Scientist: The target is a DUF86 domain-containing protein from Clostridium: MNEQFEALKSVKEYMVNLINGIERAVEYFQAGEERKACELISPITEGIQWMSEALMLTKNIHHQDITLQDMNEKLKEIVEAFENEDFILIADLFEYELKPILEDIQKNINKVVVS

The starting nanobody, numbered sequentially along its chain, is: QVQLVESGGGLVQAGGSLRLSCAASGNLDLIRTVGWYRQTPGSQRELVATIRRTFRSYAGNTNYVDSVKGRFTISGDNAKNTVYLQMSSLKPEDTAVYYCNLSKIGMEDLTYYNYWGQGTQVTVSS

The predicted pose of the binder on its target:
């Protein structure tokens, strides 16, 4: 139990930076700085995968199963958009789909870690 | 800041075995892949084996270069923060300096970081 709680503290800390990174990638896309935006895609997707793995292993204390499935679906869409070089779609998926899911997870994790 | 220390190299006769160790210390959050590379003088470093780390566990996928498949095994020990390369049926062609590489994501900046050890010499005599 303490190990799972410590894992969630690490996730909580990381999610602040992950969400900020997504916002930076969207800003780069909107400014036409596609190379800079694309440099963030792989670290963002790997970081989400790390987070998803951690959240799956701690689901007994936060119960985020359903939200993680939605997030994994969006990651698949982002990977497909990246393979097709559809940067407009990637930016939209980041801003309007992925970021809200992450913010909801963050809110719920903050309640568990703080309480 | 991650530090990697390799050990376990040495001189061994063809057909013998060695176990290399890569001990990691420092900030070990967000590790994604640990691998072994080798280099002979005048050549580029070549990949030997990798192990993917799922959240705080070395239970992820492994990958090997064809020339070592079936002879080398990569594994990890979470409690010791150590990755191993078990080398069996060694050949003179395996003679090289072996390097450990650790790839992670930065907790604060979403950048890939690669860290390298100092290397350990493996010499296989015929």
């Amino acid at each position: 139990m303490n190990e799972q709680f410590e894992a969630l503290k690490s996730v909580k800390e990381y999610m602040v930076n992950l969400i900020n990174g997504i916002e930076r990638a969207v800003e780069y896309f909107q400014a036409g700085e596609e190379r800079k935006a694309c440099e963030l895609i792989s670290p963002i997707t790997e970081g989400i995968q790390w987070m998803s793995e951690a959240l799956m292993l701690t689901k007994n204390i936060h119960h985020q199963d359903i939200t993680l499935q939605d997030m994994n679906e969006k990651l698949k869409e982002i990977v497909e958009a990246f393979e097709n070089e559809d940067f407009i779609l990637i930016a939209d998926l980041f801003e309007y789909e992925l970021k809200p899911i992450l913010e909801d997870i963050q809110k719920n994790i903050n309640k568990v870690v703080v309480s | 800041q991650v530090q990697l220390v390799e050990s376990g190299g040495g001189l061994v006769q063809a057909g013998g075995s060695l176990r290399l160790s890569c001990a990691a210390s420092g900030n070990l959050d967000l590790i994604r892949t640990v691998g072994w590379y080798r280099q002979t003088p005048g050549s580029q470093r070549e990949l030997v084996a990798t192990i993917r780390r799922t959240f705080r566990s070395y239970a992820g996928n492994t990958n090997y270069v064809d020339s070592v498949k079936g002879r080398f095994t990569i594994s990890g020990d979470n409690a010791k923060n150590t990755v191993y390369l078990q080398m069996s049926s060694l050949k003179p062609e395996d003679t090289a300096v072996y390097y450990c590489n650790l790839s992670k994501i930065g907790m604060e900046d979403l950048t890939y970081y690669n860290y390298w050890g100092q290397g350990t010499q493996v010499t296989v005599s015929s």

Colleague: Every structure and binding effect we discuss is a computed prediction rather than a measurement.

Scientist: The first candidate is R32→Y, in the binder's CDR1. The arginine forms salt bridges with the target's E46 and E53 and lies against its W50. What happens with tyrosine?

Colleague: It is predicted to weaken binding greatly, and the candidate cannot be placed on the target with confidence. Tyrosine could in principle stack with a tryptophan, but it has no positive charge for the glutamates, which is probably the main loss. The starting design remains the parent.

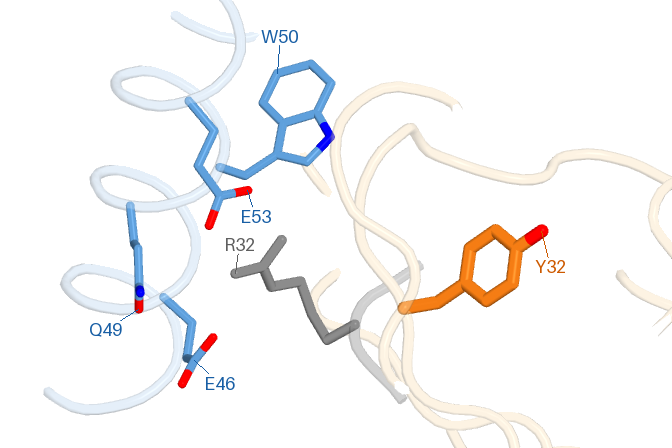
R32→Y overlaid on the parent's pose near the target's E46, Q49, W50 and E53, with the old side chain gray, the new one orange and target residues blue. Each close-up shows one of several predicted models, with close polar atoms joined by dashes; the description keeps to bonds found in a majority of the models.

Scientist: What about M107→F in CDR3? The methionine rests on the target's Y14, and its backbone hydrogen-bonds to the target's N17.

Colleague: That is predicted to strengthen binding. Phenylalanine keeps both interactions and also reaches the target's E13. A flat, fairly rigid ring probably covers this stretch of helix better than a flexible methionine does. This candidate becomes the parent.

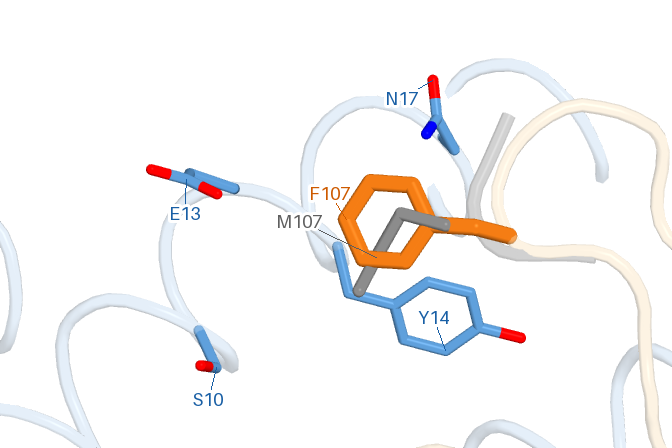
M107→F beside the target's S10, E13, Y14 and N17.

Scientist: Also in CDR3, T111 only grazes the target's P43. How does T111→V fare?

Colleague: It is predicted to be tolerated, with no real gain, so the parent stays. Valine has no consistent contact with the target, and the binder's neighboring L110 loses its contacts with the target's Y14 and G21. The contacts don't explain why that costs so little.

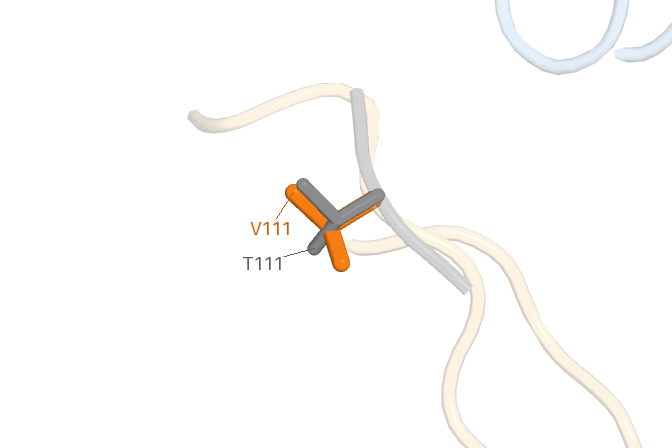
T111→V, with no target residue close enough to be drawn.

Scientist: I31→V shortens a CDR1 side chain that makes no lasting contact with the target. Does it matter?

Colleague: It is computed to be favorable. Valine makes no lasting contact either, so the interface offers no direct explanation. The position lies between the binder's L30 and R32, and a smaller side chain might help the loop present them, but that is conjecture. The parent now carries M107→F+I31→V.

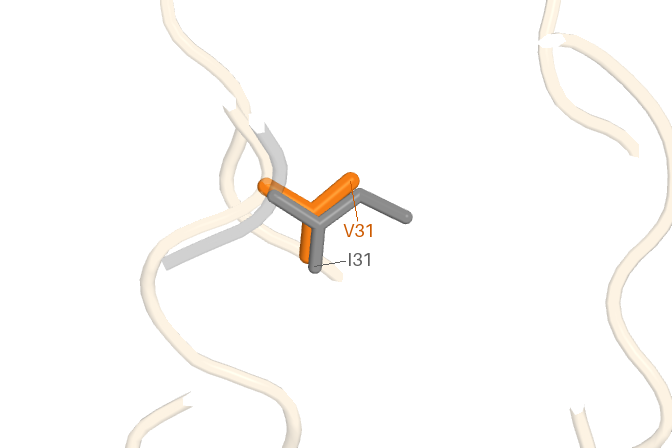
I31→V, with no target residue near enough to appear.

Scientist: In CDR2, F55 sits against the target's A7, W50, E53, A54 and L57, with a backbone hydrogen bond to E53. What does F55→L do?

Colleague: It is predicted to destabilize the complex severely, and the parent is kept. Leucine still touches W50, A54 and L57, but loses A7 and E53, hydrogen bond included. Being hydrophobic is apparently not enough here, and leucine's shape may leave part of the site unfilled.

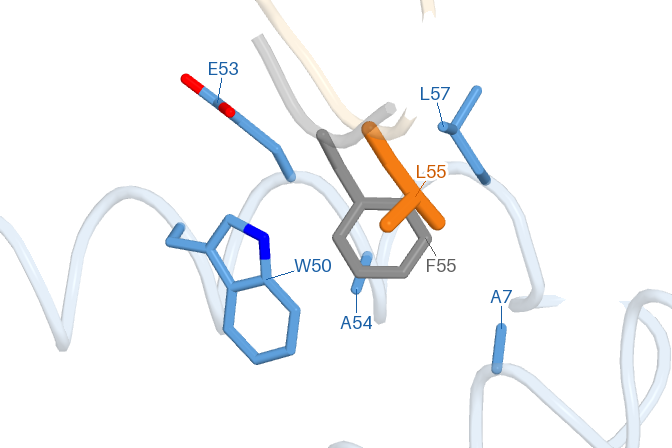
F55→L among the target's A7, W50, E53, A54 and L57.

Scientist: In the parent, D29 of CDR1 leans on the target's W50. What comes of D29→W?

Colleague: It is predicted to be very harmful and is not carried forward. The tryptophan touches the target's S10 and W50, but the binder's R32 loses both W50 and its salt bridge to E53. The binder's R52 swaps its salt bridge from E46 to E53, while R56 gains one with the target's E3 and Y112 gains a hydrogen bond to E46. The bulky ring seems to force a rearrangement whose new contacts fail to repay the lost ones.

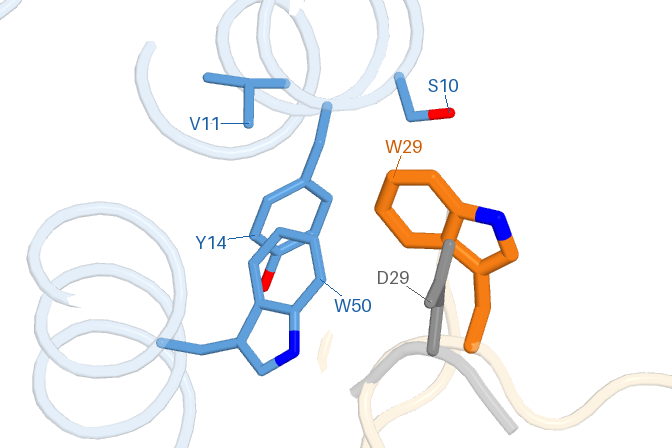
D29→W near the target's S10, V11, Y14 and W50.

Scientist: R56 in CDR2 hydrogen-bonds to the target's S10. How about R56→S?

Colleague: The change is predicted to weaken binding, so the parent keeps arginine. Serine just brushes the target's L57, and the bond to S10 is gone. Although serine can form hydrogen bonds, it is probably too short to make this one.

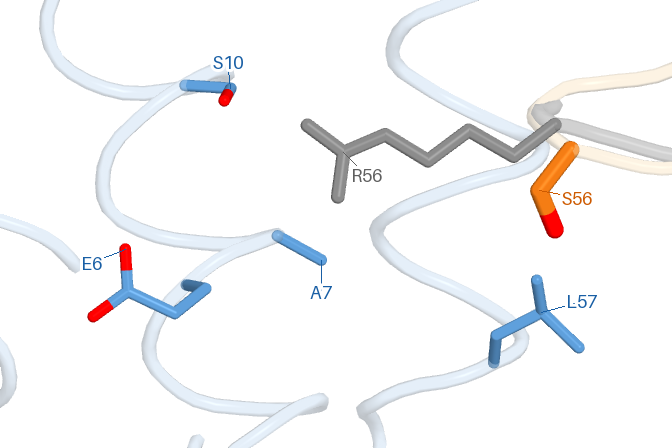
R56→S with the target's E6, A7, S10 and L57.

Scientist: Back in CDR1, L30 nestles against the target's Y14 and W50. What is the prediction for L30→H?

Colleague: It is predicted to be highly damaging, and no reliable binding arrangement emerges, so it is set aside. There are no new contacts to interpret, but histidine's polar, flat ring may be a poor substitute for leucine in this aromatic niche.

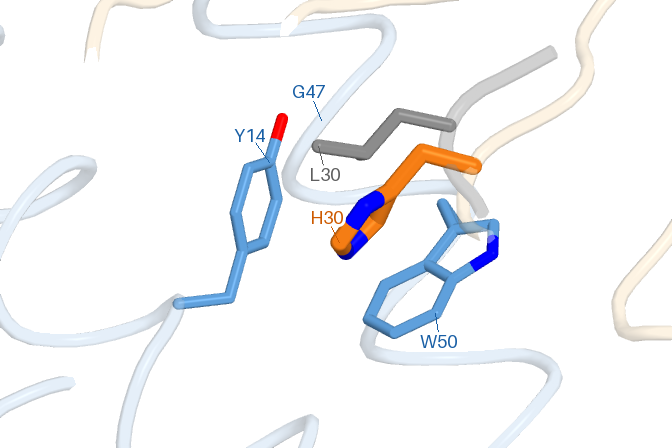
L30→H next to the target's Y14, G47 and W50.

Scientist: And L30→G, which removes the side chain touching Y14 and W50 altogether?

Colleague: That is computed to be strongly unfavorable, and the parent stands. Glycine makes only a glancing contact with W50. The binder's I105 picks up the target's Y14, G47 and W50, as though moving into the vacancy. Meanwhile the binder's D29 loses W50, F107 loses E13, and Y112 loses its hydrogen bond to the target's S42. Leucine therefore seems to support the fit of CDR3 as well as its own loop.

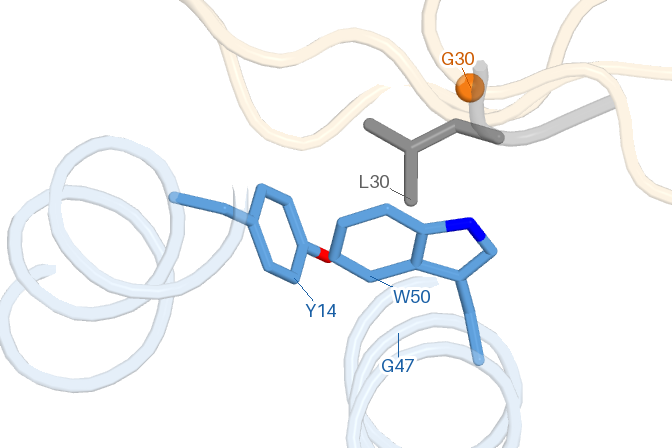
L30→G shown with the target's Y14, G47 and W50.

Scientist: T54 in CDR2 lies against the target's E53. What follows from T54→R?

Colleague: It is predicted to be harmless but no improvement, and threonine stays. Arginine also lies against E53, without forming a salt bridge. Putting a positive charge near an acidic residue does not guarantee a pairing, and here E53 already has the binder's R32 as a partner.

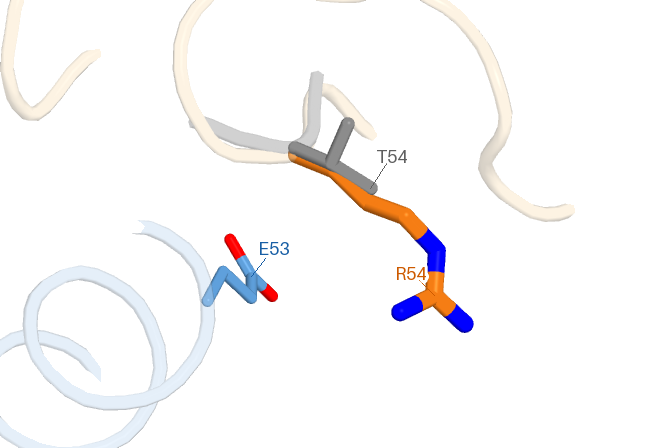
T54→R beside the target's E53.

Scientist: F55→W enlarges the ring that contacts the target's A7, W50, E53, A54 and L57. How does that go?

Colleague: It is predicted to weaken binding sharply, so phenylalanine remains. Tryptophan touches the same residues, but the backbone hydrogen bond to E53 disappears, as it does with leucine. My inference is that phenylalanine fills the site while holding the backbone in position, and neither the smaller nor the larger replacement manages both.

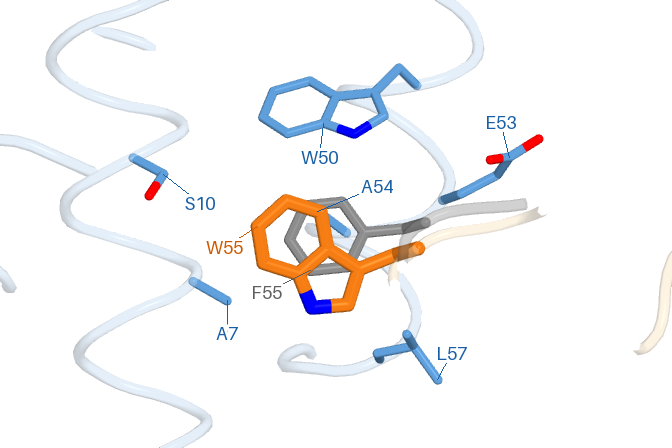
F55→W among the target's A7, S10, W50, E53, A54 and L57.

Scientist: L30→I puts an isomer in place of the leucine on the target's Y14 and W50. What is the effect?

Colleague: It is predicted to be harmful, though less so than histidine or glycine, and the parent is unchanged. Isoleucine keeps both aromatic contacts. The binder's R52 gains a hydrogen bond to the target's Q49, but D29 comes away from W50. Isoleucine branches closer to the backbone, which may alter how the loop sits.

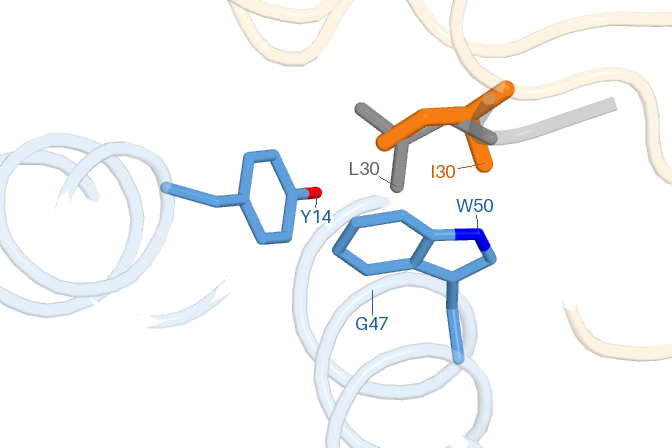
L30→I against the target's Y14, G47 and W50.

Scientist: What about R56→L, at the arginine that hydrogen-bonds to the target's S10?

Colleague: It is predicted to destabilize the complex markedly and is dropped. Leucine finds no stable contact on the target, and the binder's D29 also loses W50. A nonpolar side chain cannot replace the hydrogen bond, and it may be ill suited to a patch that includes the target's acidic E3 and E6.

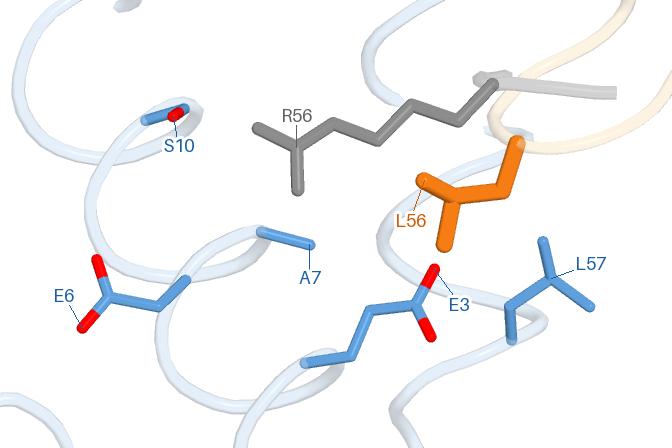
R56→L near the target's E3, E6, A7, S10 and L57.

Scientist: R32→D reverses the charge of the residue that bridges the target's E46 and E53 and touches W50. What is the result?

Colleague: It is computed to be highly unfavorable, with no dependable placement of the binder, so arginine is retained. Aspartate is too short to fill the same space, and its negative charge would be expected to repel both glutamates.

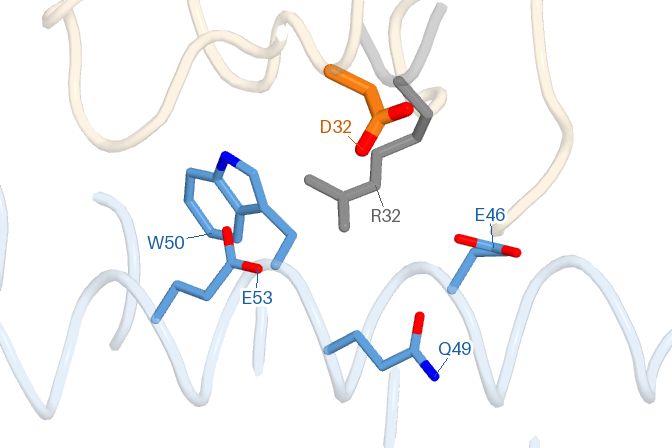
R32→D with the target's E46, Q49, W50 and E53.

Scientist: R32→Q offers those same partners, E46, E53 and W50, a neutral polar side chain. How does it compare with the parent?

Colleague: It is predicted to be very damaging and is not adopted. Glutamine hardly reaches E46, and the binder's R52 loses its own salt bridge to that residue. The binder's Y112 now touches and hydrogen-bonds to E46, apparently without making up the difference. Taken with tyrosine and aspartate, this suggests that position 32 needs reach and positive charge together.

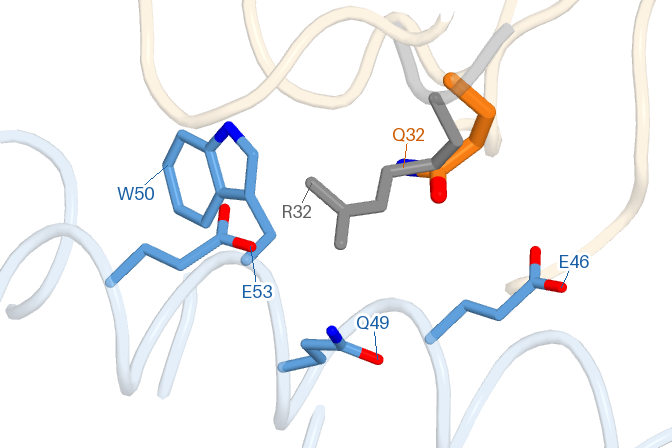
R32→Q facing the target's E46, Q49, W50 and E53.

Scientist: How does R56→I do in place of the arginine bonded to the target's S10?

Colleague: It is predicted to weaken binding substantially, so the parent holds. Isoleucine settles against the target's L57 and the binder's R52 gains a hydrogen bond to Q49, but the S10 bond is lost, as is the contact between the binder's T54 and E53. Every replacement here gives up S10, and the hydrophobic ones cost more than serine, which suggests a preference for polarity as well as length.

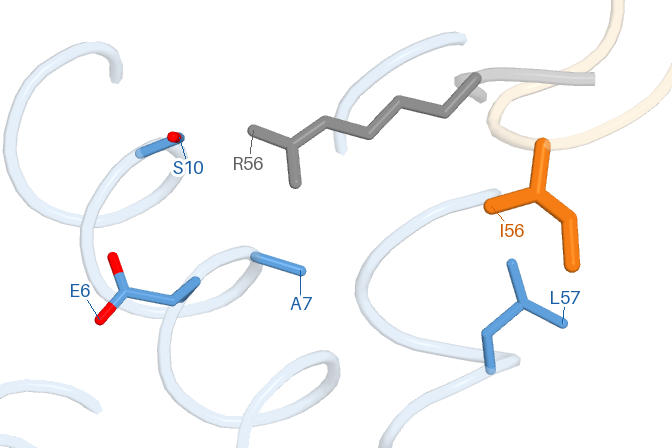
R56→I near the target's E6, A7, S10 and L57.

Scientist: L30→V puts a shorter hydrophobic residue where leucine meets the target's Y14 and W50. What happens?

Colleague: It is predicted to destabilize the complex, and leucine stays. Valine still touches both rings, so the contacts alone don't account for the loss. Like isoleucine, it branches next to the backbone and does less harm than glycine or histidine. Aliphatic character seems to preserve part of the fit, with leucine's shape supplying the rest.

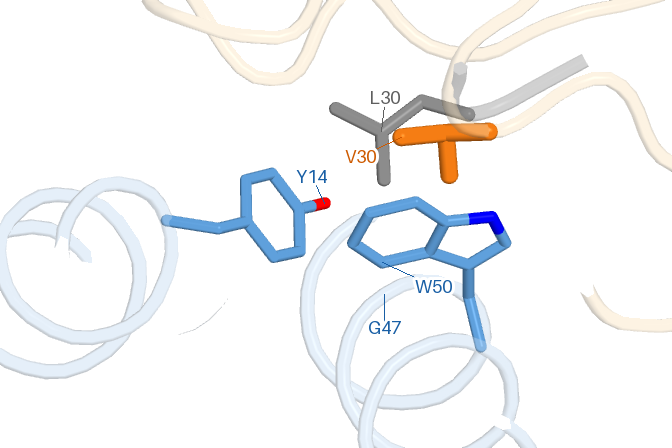
L30→V beside the target's Y14, G47 and W50.

Scientist: What does T111→R do, at the CDR3 threonine that skims the target's P43?

Colleague: It is predicted to be tolerated, leaving binding about the same, and the parent is kept. Arginine makes no persistent contact with the target. Since valine is neutral here too, this side chain probably contributes little to the interface.

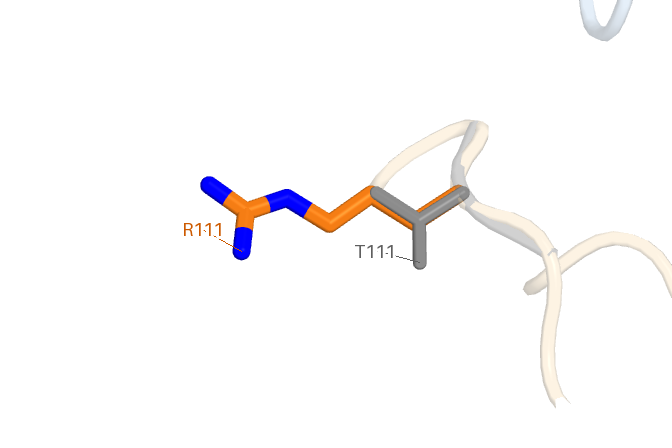
T111→R, with no target residue within drawing range.

Scientist: Which design comes out best overall?

Colleague: The one carrying M107→F+I31→V. It is predicted to bind far more strongly than the starting nanobody, although confidence in its modelled interface is only moderate. Its sequence is: QVQLVESGGGLVQAGGSLRLSCAASGNLDLVRTVGWYRQTPGSQRELVATIRRTFRSYAGNTNYVDSVKGRFTISGDNAKNTVYLQMSSLKPEDTAVYYCNLSKIGFEDLTYYNYWGQGTQVTVSS

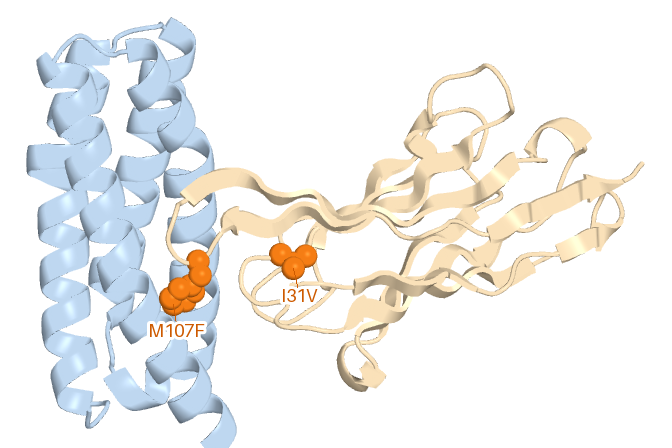
The whole final complex, with the target pale blue, the binder pale orange and the side chains that differ from the start as orange spheres.

Scientist: So what does this target want from a binder?

Colleague: The predictions favor hydrophobic side chains closely fitted around the target's Y14 and W50, flanked by long, positively charged ones. On the binder, that means arginine at 32 for the target's E46 and E53, leucine at 30 against Y14 and W50, phenylalanine at 55 with its backbone bond to E53, and arginine at 56 reaching S10. Phenylalanine is favored over methionine at 107, along E13 and Y14, and valine over isoleucine at 31, away from direct contact. The binder's R52, I105, L110 and Y112 also contact the target, but no candidate tests them.

Positions 54 and 111 accept the changes tried without benefit. The predictions argue against removing or reversing the charge at 32, reshaping 30 or 55, placing a hydrophobic residue at 56, or crowding 29 with tryptophan, even when such a change brings new contacts of its own.